The starting design is a 65-residue minibinder whose two helices lie against a GIY-YIG domain-containing protein from Streptomyces. All structures and binding outcomes here come from computational prediction, and none has been tested experimentally.

Target sequence: MVQNPAQFDTKLDQPEPQTDEPFPMVRVYALLDAHRRSVYIGVTAGDEEVRAYRHWVRRYDLDVQRWNPRLAEWLRSLDGPPLVSRICEAPYAQRHLVEGAAIVAYRQAGYLLPLNVRVGQRWTDEGRARIGAGMRRYRAKQRAAALAV

Starting binder: QSEDEEMLQYAKQALKFLENFLESKQKEDPKDEKDRERKEEDIELLKLVIKIFKEMIKELEKELQ

Predicted structure:
Amino acid sequence: MVQNPAQFDTKLDQPEPQTDEPFPMVRVYALLDAHRRSVYIGVTAGDEEVRAYRHWVRRYDLDVQRWNPRLAEWLRSLDGPPLVSRICEAPYAQRHLVEGAAIVAYRQAGYLLPLNVRVGQRWTDEGRARIGAGMRRYRAKQRAAALAV
Amino acid sequence: QSEDEEMLQYAKQALKFLENFLESKQKEDPKDEKDRERKEEDIELLKLVIKIFKEMIKELEKELQ
């Protein structure tokens, strides 16, 4: 009955964003420590509660952690599972814009964001370049989807 | 046009999704008192996200003019 743990979790451990449907929506979400003092802002194409649970239970799994070792380290420092809050949904192409706005908003609300450093610096030239790259990938996938029929 | 003008158009699309999401979230009935309190906090934070996003869009519009 019990399967190999790696086999059990393969569907739930997929990295973002690997599912690319035409006009995909993503969830922008917050993981908060139990005392609501610090937060991590994340983006997922799947369910954010499932994503957060997977991050939490796998926080010591070295194969999973290579995706985001700083997140794993932060999760290991928590007293228990993080609180999960869906901030909003957004189209995949604009995920970095919405994520950036969420980071700024949570900082203005007084939260510490130890992991969301670069995006929280507002609209830098680097941030704009990252957003532009995301938009180019989105348009390329739209063109590829149109041709695949 | 330029990539910046396309980015602005996509950002305005994203703002519309955020505003529709806020409206939908405000219409949801809470399950209990704890859910109501969490929902109110989430709504206030989402309003701030939308405010920040509008400010970012205004910045982009200014740069393109």
């Amino acid at each position: 009955m019990v399967q190999n743990p790696a086999q059990f979790d393969t569907k739930l451990d997929q990295p973002e964003p690997q599912t690319d449907e035409p006009f995909p929506m993503v969830r922008v979400y917050a993981l908060l420590d139990a005392h609501r003092r610090s937060v991590y802002i994340g983006v997922t194409a799947g369910d954010e509660e499932v994503r957060a649970y997977r991050h939490w239970v796998r926080r010591y799994d070295l194969d999973v952690q290579r995706w985001n070792p700083r997140l794993a380290e932060w999760l290991r420092s928590l007293d228990g599972p993080p609180l999960v809050s869906r901030i909003c949904e957004a189209p995949y192409a604009q995920r970095h814009l919405v994520e950036g706005a969420a980071i700024v908003a949570y900082r203005q609300a007084g939260y510490l964001l130890p992991l969301n450093v670069r995006v929280g610096q507002r609209w830098t030239d680097e941030g704009r370049a990252r957003i532009g790259a995301g938009m180019r990938r989105y348009r390329a996938k739209q063109r590829a989807a149109a041709l695949a029929v | 046009q330029s990539e910046d003008e396309e980015m602005l158009q996509y950002a305005k699309q994203a703002l519309k999704f955020l505003e529709n999401f806020l409206e939908s979230k405000q219409k949801e009935d809470p399950k209990d008192e704890k859910d109501r309190e969490r929902k109110e906090e989430d709504i206030e934070l989402l309003k701030l996200v939308i405010k920040i996003f509008k400010e970012m869009i205004k910045e982009l519009e200014k740069e393109l003019q």

The binder's first helix runs past target M25, C88, P91 and Q94. Its second lays hydrophobic side chains along the target helix bearing L97, V98, A101, A102, A105 and Y106. Salt bridges lie toward the edges, including binder E3 with target R136. Every swap below is in the binder, and each variant is built on and compared with the best design so far.

## Variant 1

Q: What do the first-helix swaps E3A/Q13H do?

A: Predicted affinity is lower. Alanine cannot keep E3's salt bridge to target R136, while Q13 had no stable contact to lose. The variant has no reliable pose, so the cause is uncertain. The starting design stays.

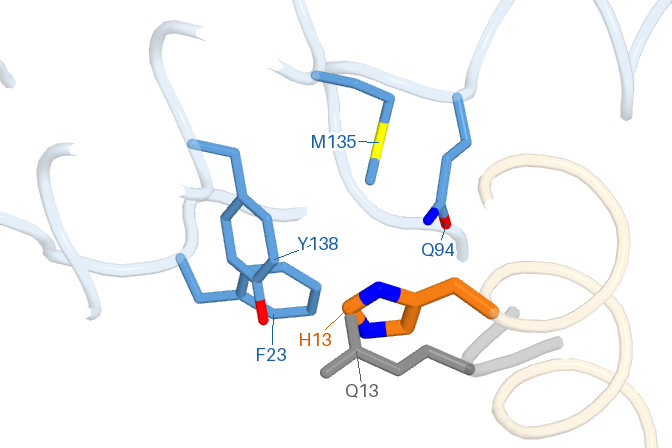
Q13H near target F23, Q94, M135 and Y138, with the old side chain gray, the new one orange and target residues blue. Only one of the repeated predictions is pictured each time, with dashes for its possible hydrogen bonds; the discussion ignores those that don't recur across predictions.

## Variant 2

Q: How does F21S/V49M, one swap in each helix, fare?

A: Predicted affinity is much higher, and both swaps are kept. Serine only grazes target I87 and C88, where phenylalanine packed against C88 and E89. Methionine keeps valine's contacts with target A101 and A102 and reaches I87, which binder L46 now meets too. A long, flexible side chain plausibly fills the space beside these small alanines better, though neither swap is isolated.

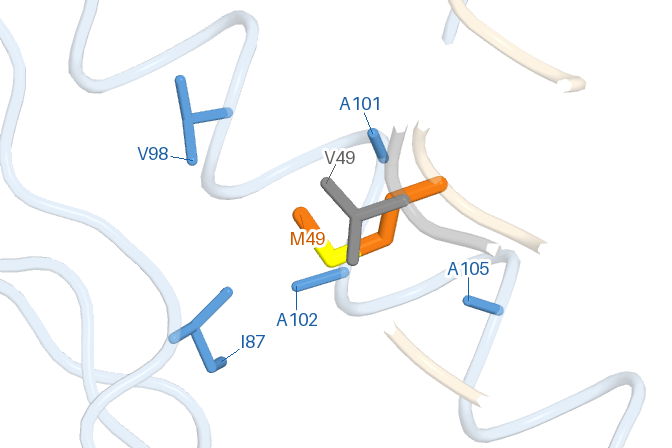
V49M with target I87, V98, A101, A102 and A105.

## Variant 3

Q: What follows from enlarging a residue in each helix with A11F/F53W?

A: Predicted affinity drops, and the pair is discarded. F11 packs against target L97 and I131, where alanine merely brushed L97. W53 retains target L97, V98 and A101 but loses W123, and binder Q13 loses a hydrogen bond to target Q94. The larger rings may crowd each other around L97.

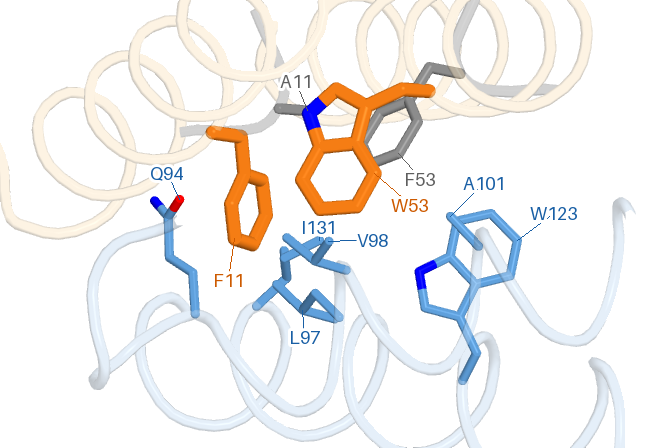
F53W and A11F with target L97, V98, A101, W123 and I131.

## Variant 4

Q: And if aromatics arrive through S21Y/L60W?

A: Predicted affinity is about the same, so neither is kept. Y21 rests on target C88, which serine hardly reached, but W60 loses leucine's contact with target R128. Binder L46 also leaves target I87. Gains and losses may cancel.

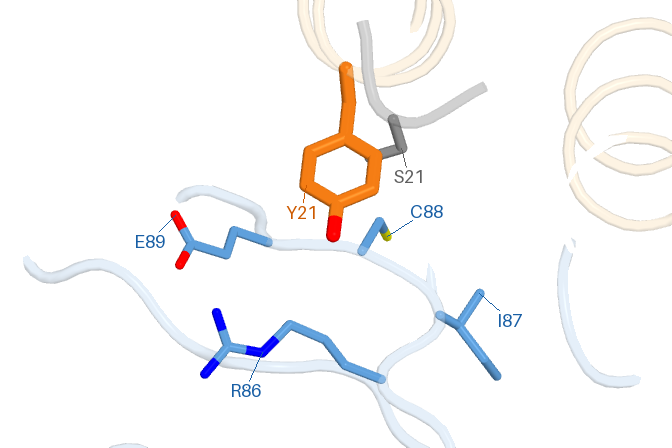
S21Y with target R86, I87, C88 and E89.

## Variant 5

Q: What is the effect of E3L/F17W in the first helix?

A: There is little change in predicted affinity, and the best design so far stands. L3 trades the salt bridge to target R136 for packing on A129 and G132, suggesting that the bridge is replaceable. W17 adds target A90 to phenylalanine's M25 and P91.

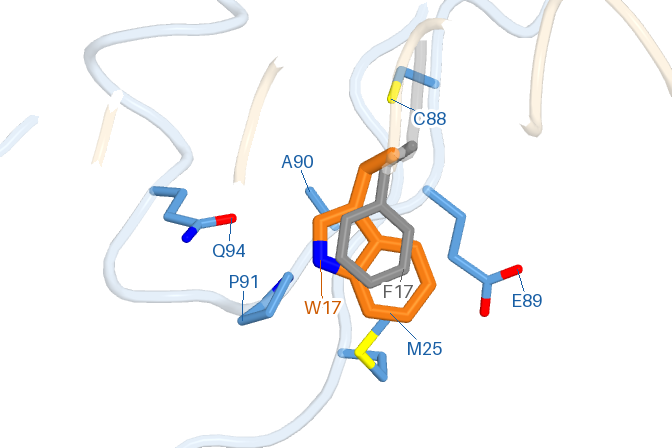
F17W with target M25, A90 and P91.

## Variant 6

Q: How does M7H/F17Y, also in the first helix, compare?

A: Predicted affinity rises, and both swaps carry forward. H7 touches target I131 as methionine did. Y17 covers target M25, A90 and P91, a nonpolar patch suited to a flat ring. Tryptophan reached the same residues without a net gain, so contacts alone do not explain the improvement.

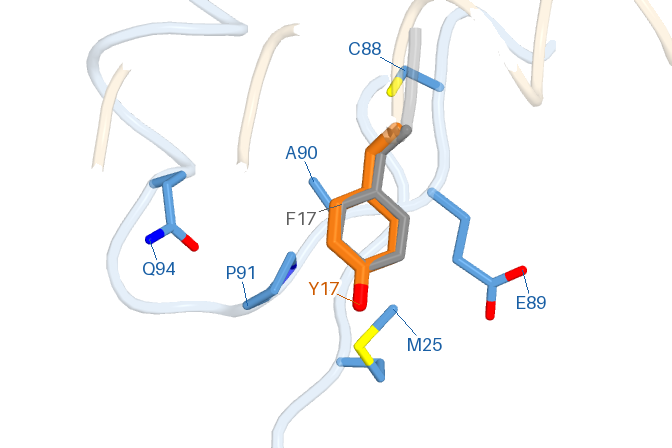
F17Y with target M25, A90 and P91.

## Variant 7

Q: What happens with L18A in the first helix and E59F in the second?

A: Predicted affinity falls sharply, and the variant is dropped. L18 had packed against target C88, and E59 had paired with target R128. Removing either the hydrophobic bulk or the charge could be responsible, but no dependable pose emerges to tell.

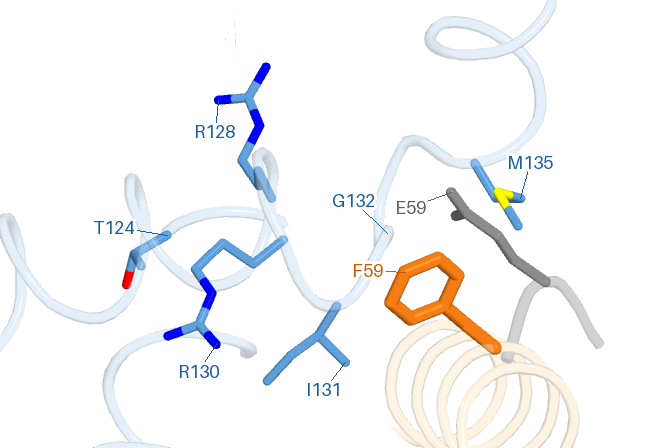
E59F with target R128, R130, I131 and M135.

## Variant 8

Q: Where does H7M/E55N/K62E leave the design?

A: Predicted affinity is essentially level, and nothing is adopted. M7 touches target L97 instead of I131, while second-helix positions 55 and 62 make no lasting target contact before or after. That methionine can return hints that Y17 mattered more than H7 in variant 6.

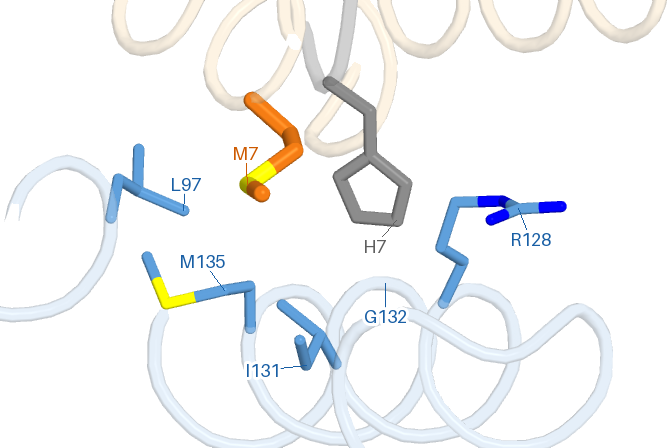
H7M with target L97, R128, I131 and M135.

## Variant 9

Q: What comes of replacing a leucine in each helix, L18Y/L48F?

A: The result is much lower predicted affinity, so both leucines stay. L18 had rested on target C88 and L48 on target A105. Rigid rings may not fit these spots, though the variant cannot be placed with confidence. Both swaps tried at position 18 accompany large losses, each alongside another change.

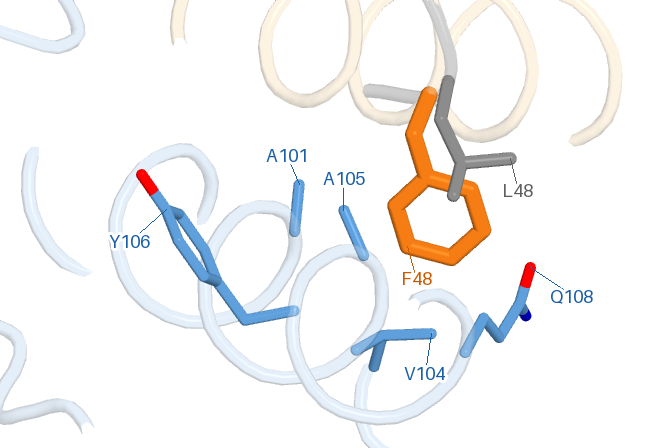
L48F, with the variant laid onto the earlier design's pose, near target V104, A105 and Q108.

## Variant 10

Q: How does Y10S in the first helix fare with L45I/E55N in the second?

A: Predicted affinity is higher, and all three are kept. Where tyrosine packed on target Q94, the small, polar serine hydrogen-bonds to it, including its backbone. I45 holds target A105 and Y106 but releases A109, and N55 stays off the interface. The pose shifts, letting binder K25 bond to the backbone of target R86 and binder M49 reach target V98. The gain may reflect this reseating as a whole.

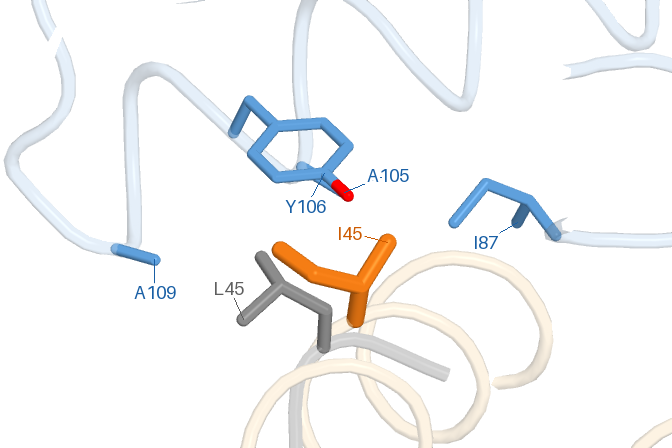
L45I with target A105, Y106 and A109.

## Variant 11

Q: What do the second-helix swaps I45G/E63K do?

A: Predicted affinity is far lower, and both are rejected. I45 had packed on target A105 and Y106, whereas E63 had no persistent contact. Glycine removes that packing surface and tends to destabilize helices, making it the likelier cause, though there is no trustworthy pose to check.

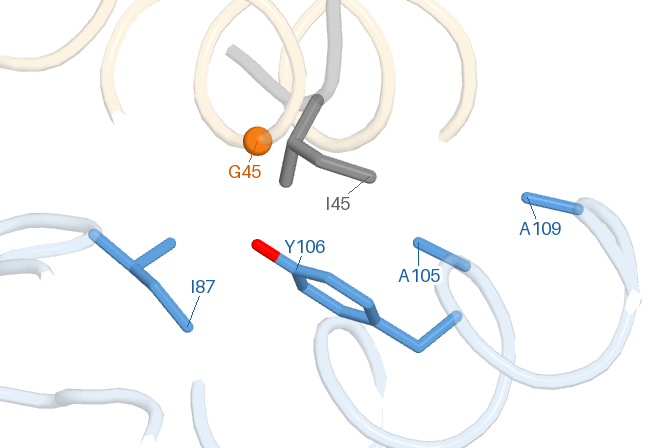
I45G with target A105, Y106 and A109.

## Variant 12

Q: What is the outcome of S10K/Y17H/F53V, spanning both helices?

A: Predicted affinity drops steeply, and the variant is set aside. The binder adopts a different pose. K10 loses serine's bonds to target Q94, H17 leaves target M25 and P91, and V53 only skims target A105 instead of covering L97, V98 and A101. With these anchors changed together, the loss cannot be apportioned.

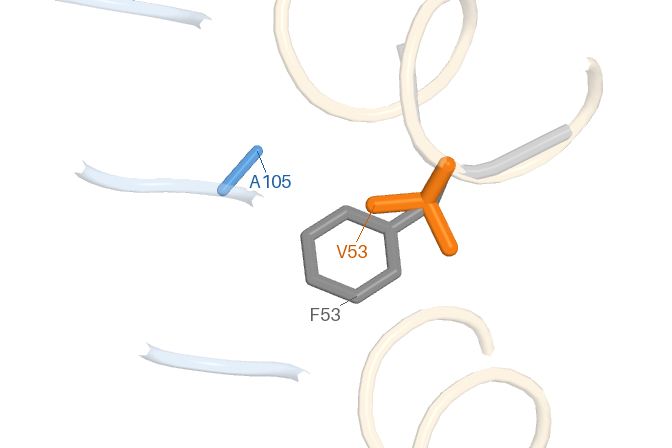
F53V, with the old binder laid onto the new pose, near target A105.

## Variant 13

Q: How does the design respond to H7E in the first helix and M49F in the second?

A: Predicted affinity declines, so neither is retained. E7 forms a salt bridge with target R122, where histidine had no stable partner. F49 adds target I87 and C88 to methionine's V98, A101 and A102, but binder I45 loses target A105 and binder L46 loses target I87. The stiff ring may gain contacts at its neighbors' expense.

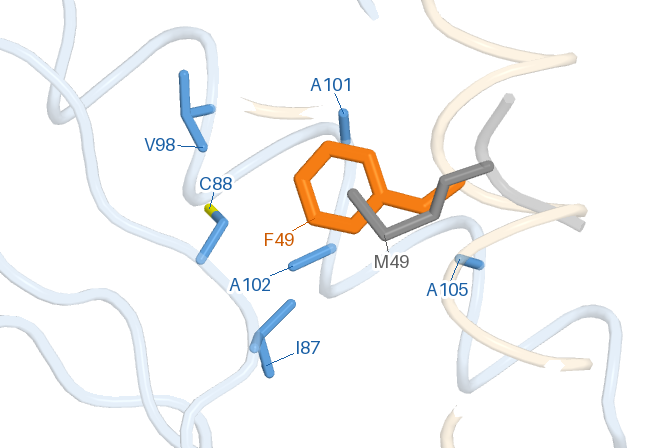
M49F with target I87, C88, V98, A101 and A102.

## Variant 14

Q: What about E3A/A14I in the first helix?

A: Predicted affinity hardly moves, and the best design so far remains. Position 3 is now off the interface with either residue. I14 extends alanine's contact with target Q94 to L97 and V98, but the pose shifts, parting binder F53 from target V98 and binder K25 from target R86. The extra packing seems to be offset.

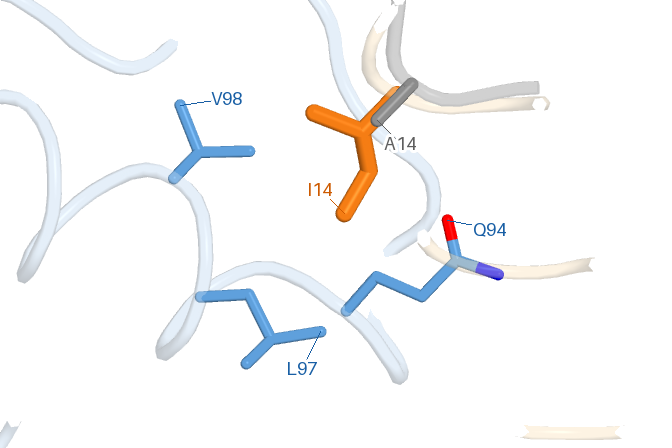
A14I with target Q94, L97 and V98.

## Variant 15

Q: What results from Y17M/M49K, one swap in each helix?

A: Predicted affinity is much lower, and both swaps are dropped. In a different pose, M17 loses tyrosine's hold on target M25 and P91. K49 scarcely meets target A101 and V104, where methionine packed on V98, A101 and A102. Burying a charge on that nonpolar surface is probably costly, and losing the ring may add to it.

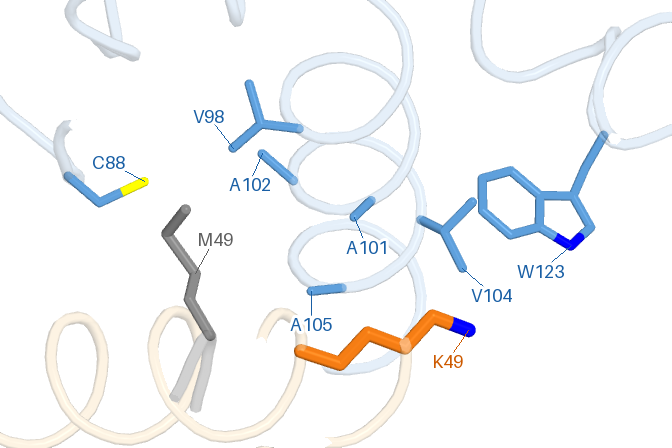
M49K with target V98, A101, A102 and V104.

## Variant 16

Q: How do the second-helix aromatics E41F/I52Y fare?

A: Predicted affinity stays about level, so they are not adopted. F41 replaces a hydrogen bond to target Y111 with packing on Y106, A109 and Y111. Y52 adds target A101 to V104. However, the pose shifts, and hydrogen bonds from binder S10 to target Q94 and binder K25 to target R86 are lost, perhaps canceling the benefit.

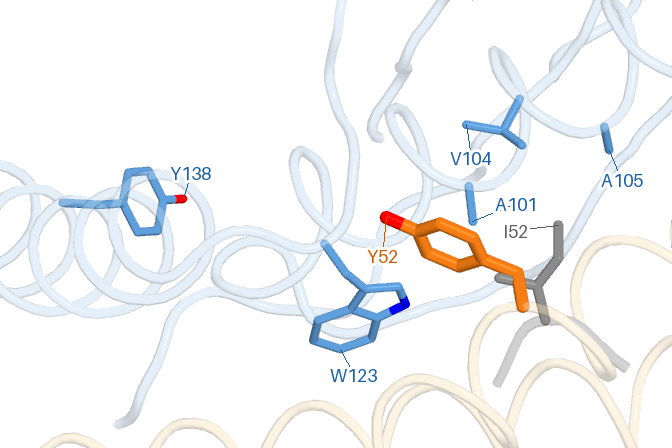
I52Y with target A101, V104, A105 and W123.

## Variant 17

Q: What does A14V in the first helix do together with M49R/E63D in the second?

A: Predicted affinity falls a long way, and none is kept. No convincing pose is found. A14 had touched target Q94, and E63 had no regular partner. Since position 14 tolerated isoleucine, suspicion falls on arginine, which, like lysine, puts a charge where M49 met target V98, A101 and A102.

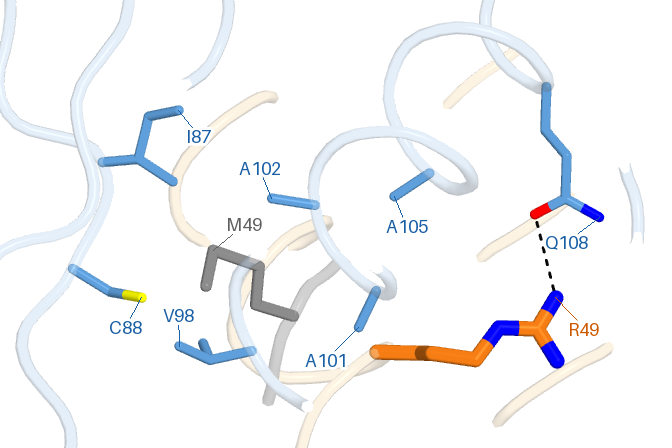
M49R with target I87, V98, A101 and A102.

## Variant 18

Q: What happens when Q13I/E41L replaces a polar residue in each helix?

A: Predicted affinity goes up, and both swaps are kept. I13 exchanges a hydrogen bond to target Q94 for packing on P91 and Q94. L41 gives up one to target Y111 and nestles against L32, Y106 and Y111, while binder Y17 regains target A90. Covering nonpolar surface may be worth more than these hydrogen bonds, though the swaps are not tested separately.

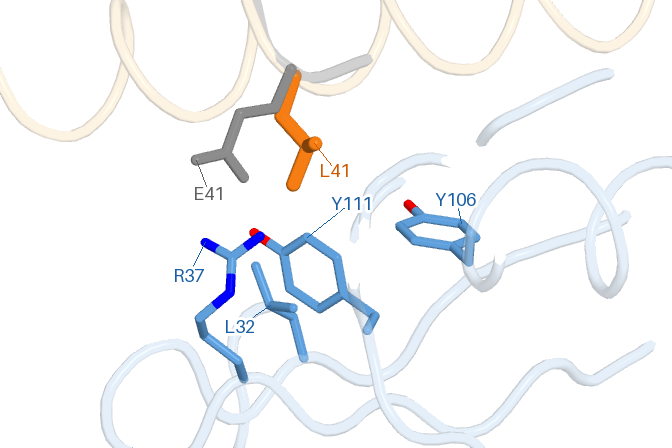
E41L with target L32, R37, Y106 and Y111.

## What this target wants

Variant 18 is the best design overall, with a confidently modelled interface and much higher predicted affinity than the start. It carries M7H/Y10S/Q13I/F17Y/F21S/E41L/L45I/V49M/E55N.

Final binder: QSEDEEHLQSAKIALKYLENSLESKQKEDPKDEKDRERKELDIEILKLMIKIFKNMIKELEKELQ

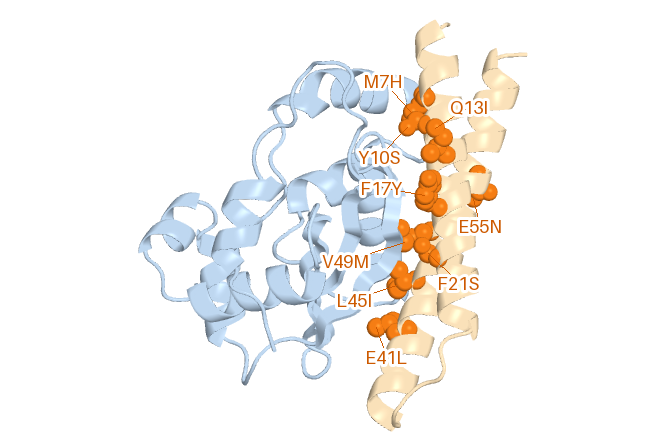
The whole final complex, with the target pale blue, the binder pale orange and side chains that differ from the start as orange spheres.

In the binder's second helix, the predictions favor a hydrophobic stripe: flexible M49 over target I87, V98, A101 and A102, F53 against target L97, V98 and A101, aliphatic residues at 45 and 48 beside target A105, and L41 among target L32, Y106 and Y111.

In the first helix, they favor tyrosine at 17 and isoleucine at 13 around target P91, leucine at 18 against target C88, and serine at 21. Hydrogen bonds from binder S10, K25 and D42 to target Q94, R86 and S85 complete the interface.

Because the swaps came in combinations, individual preferences remain inferences. The predictions argue against positive charge at binder position 49, glycine at 45, replacing L18, and giving up the large rings at 17 and 53. They also discourage adding bulk just to make more contacts, since bigger side chains often came with lost contacts elsewhere and no gain in predicted affinity.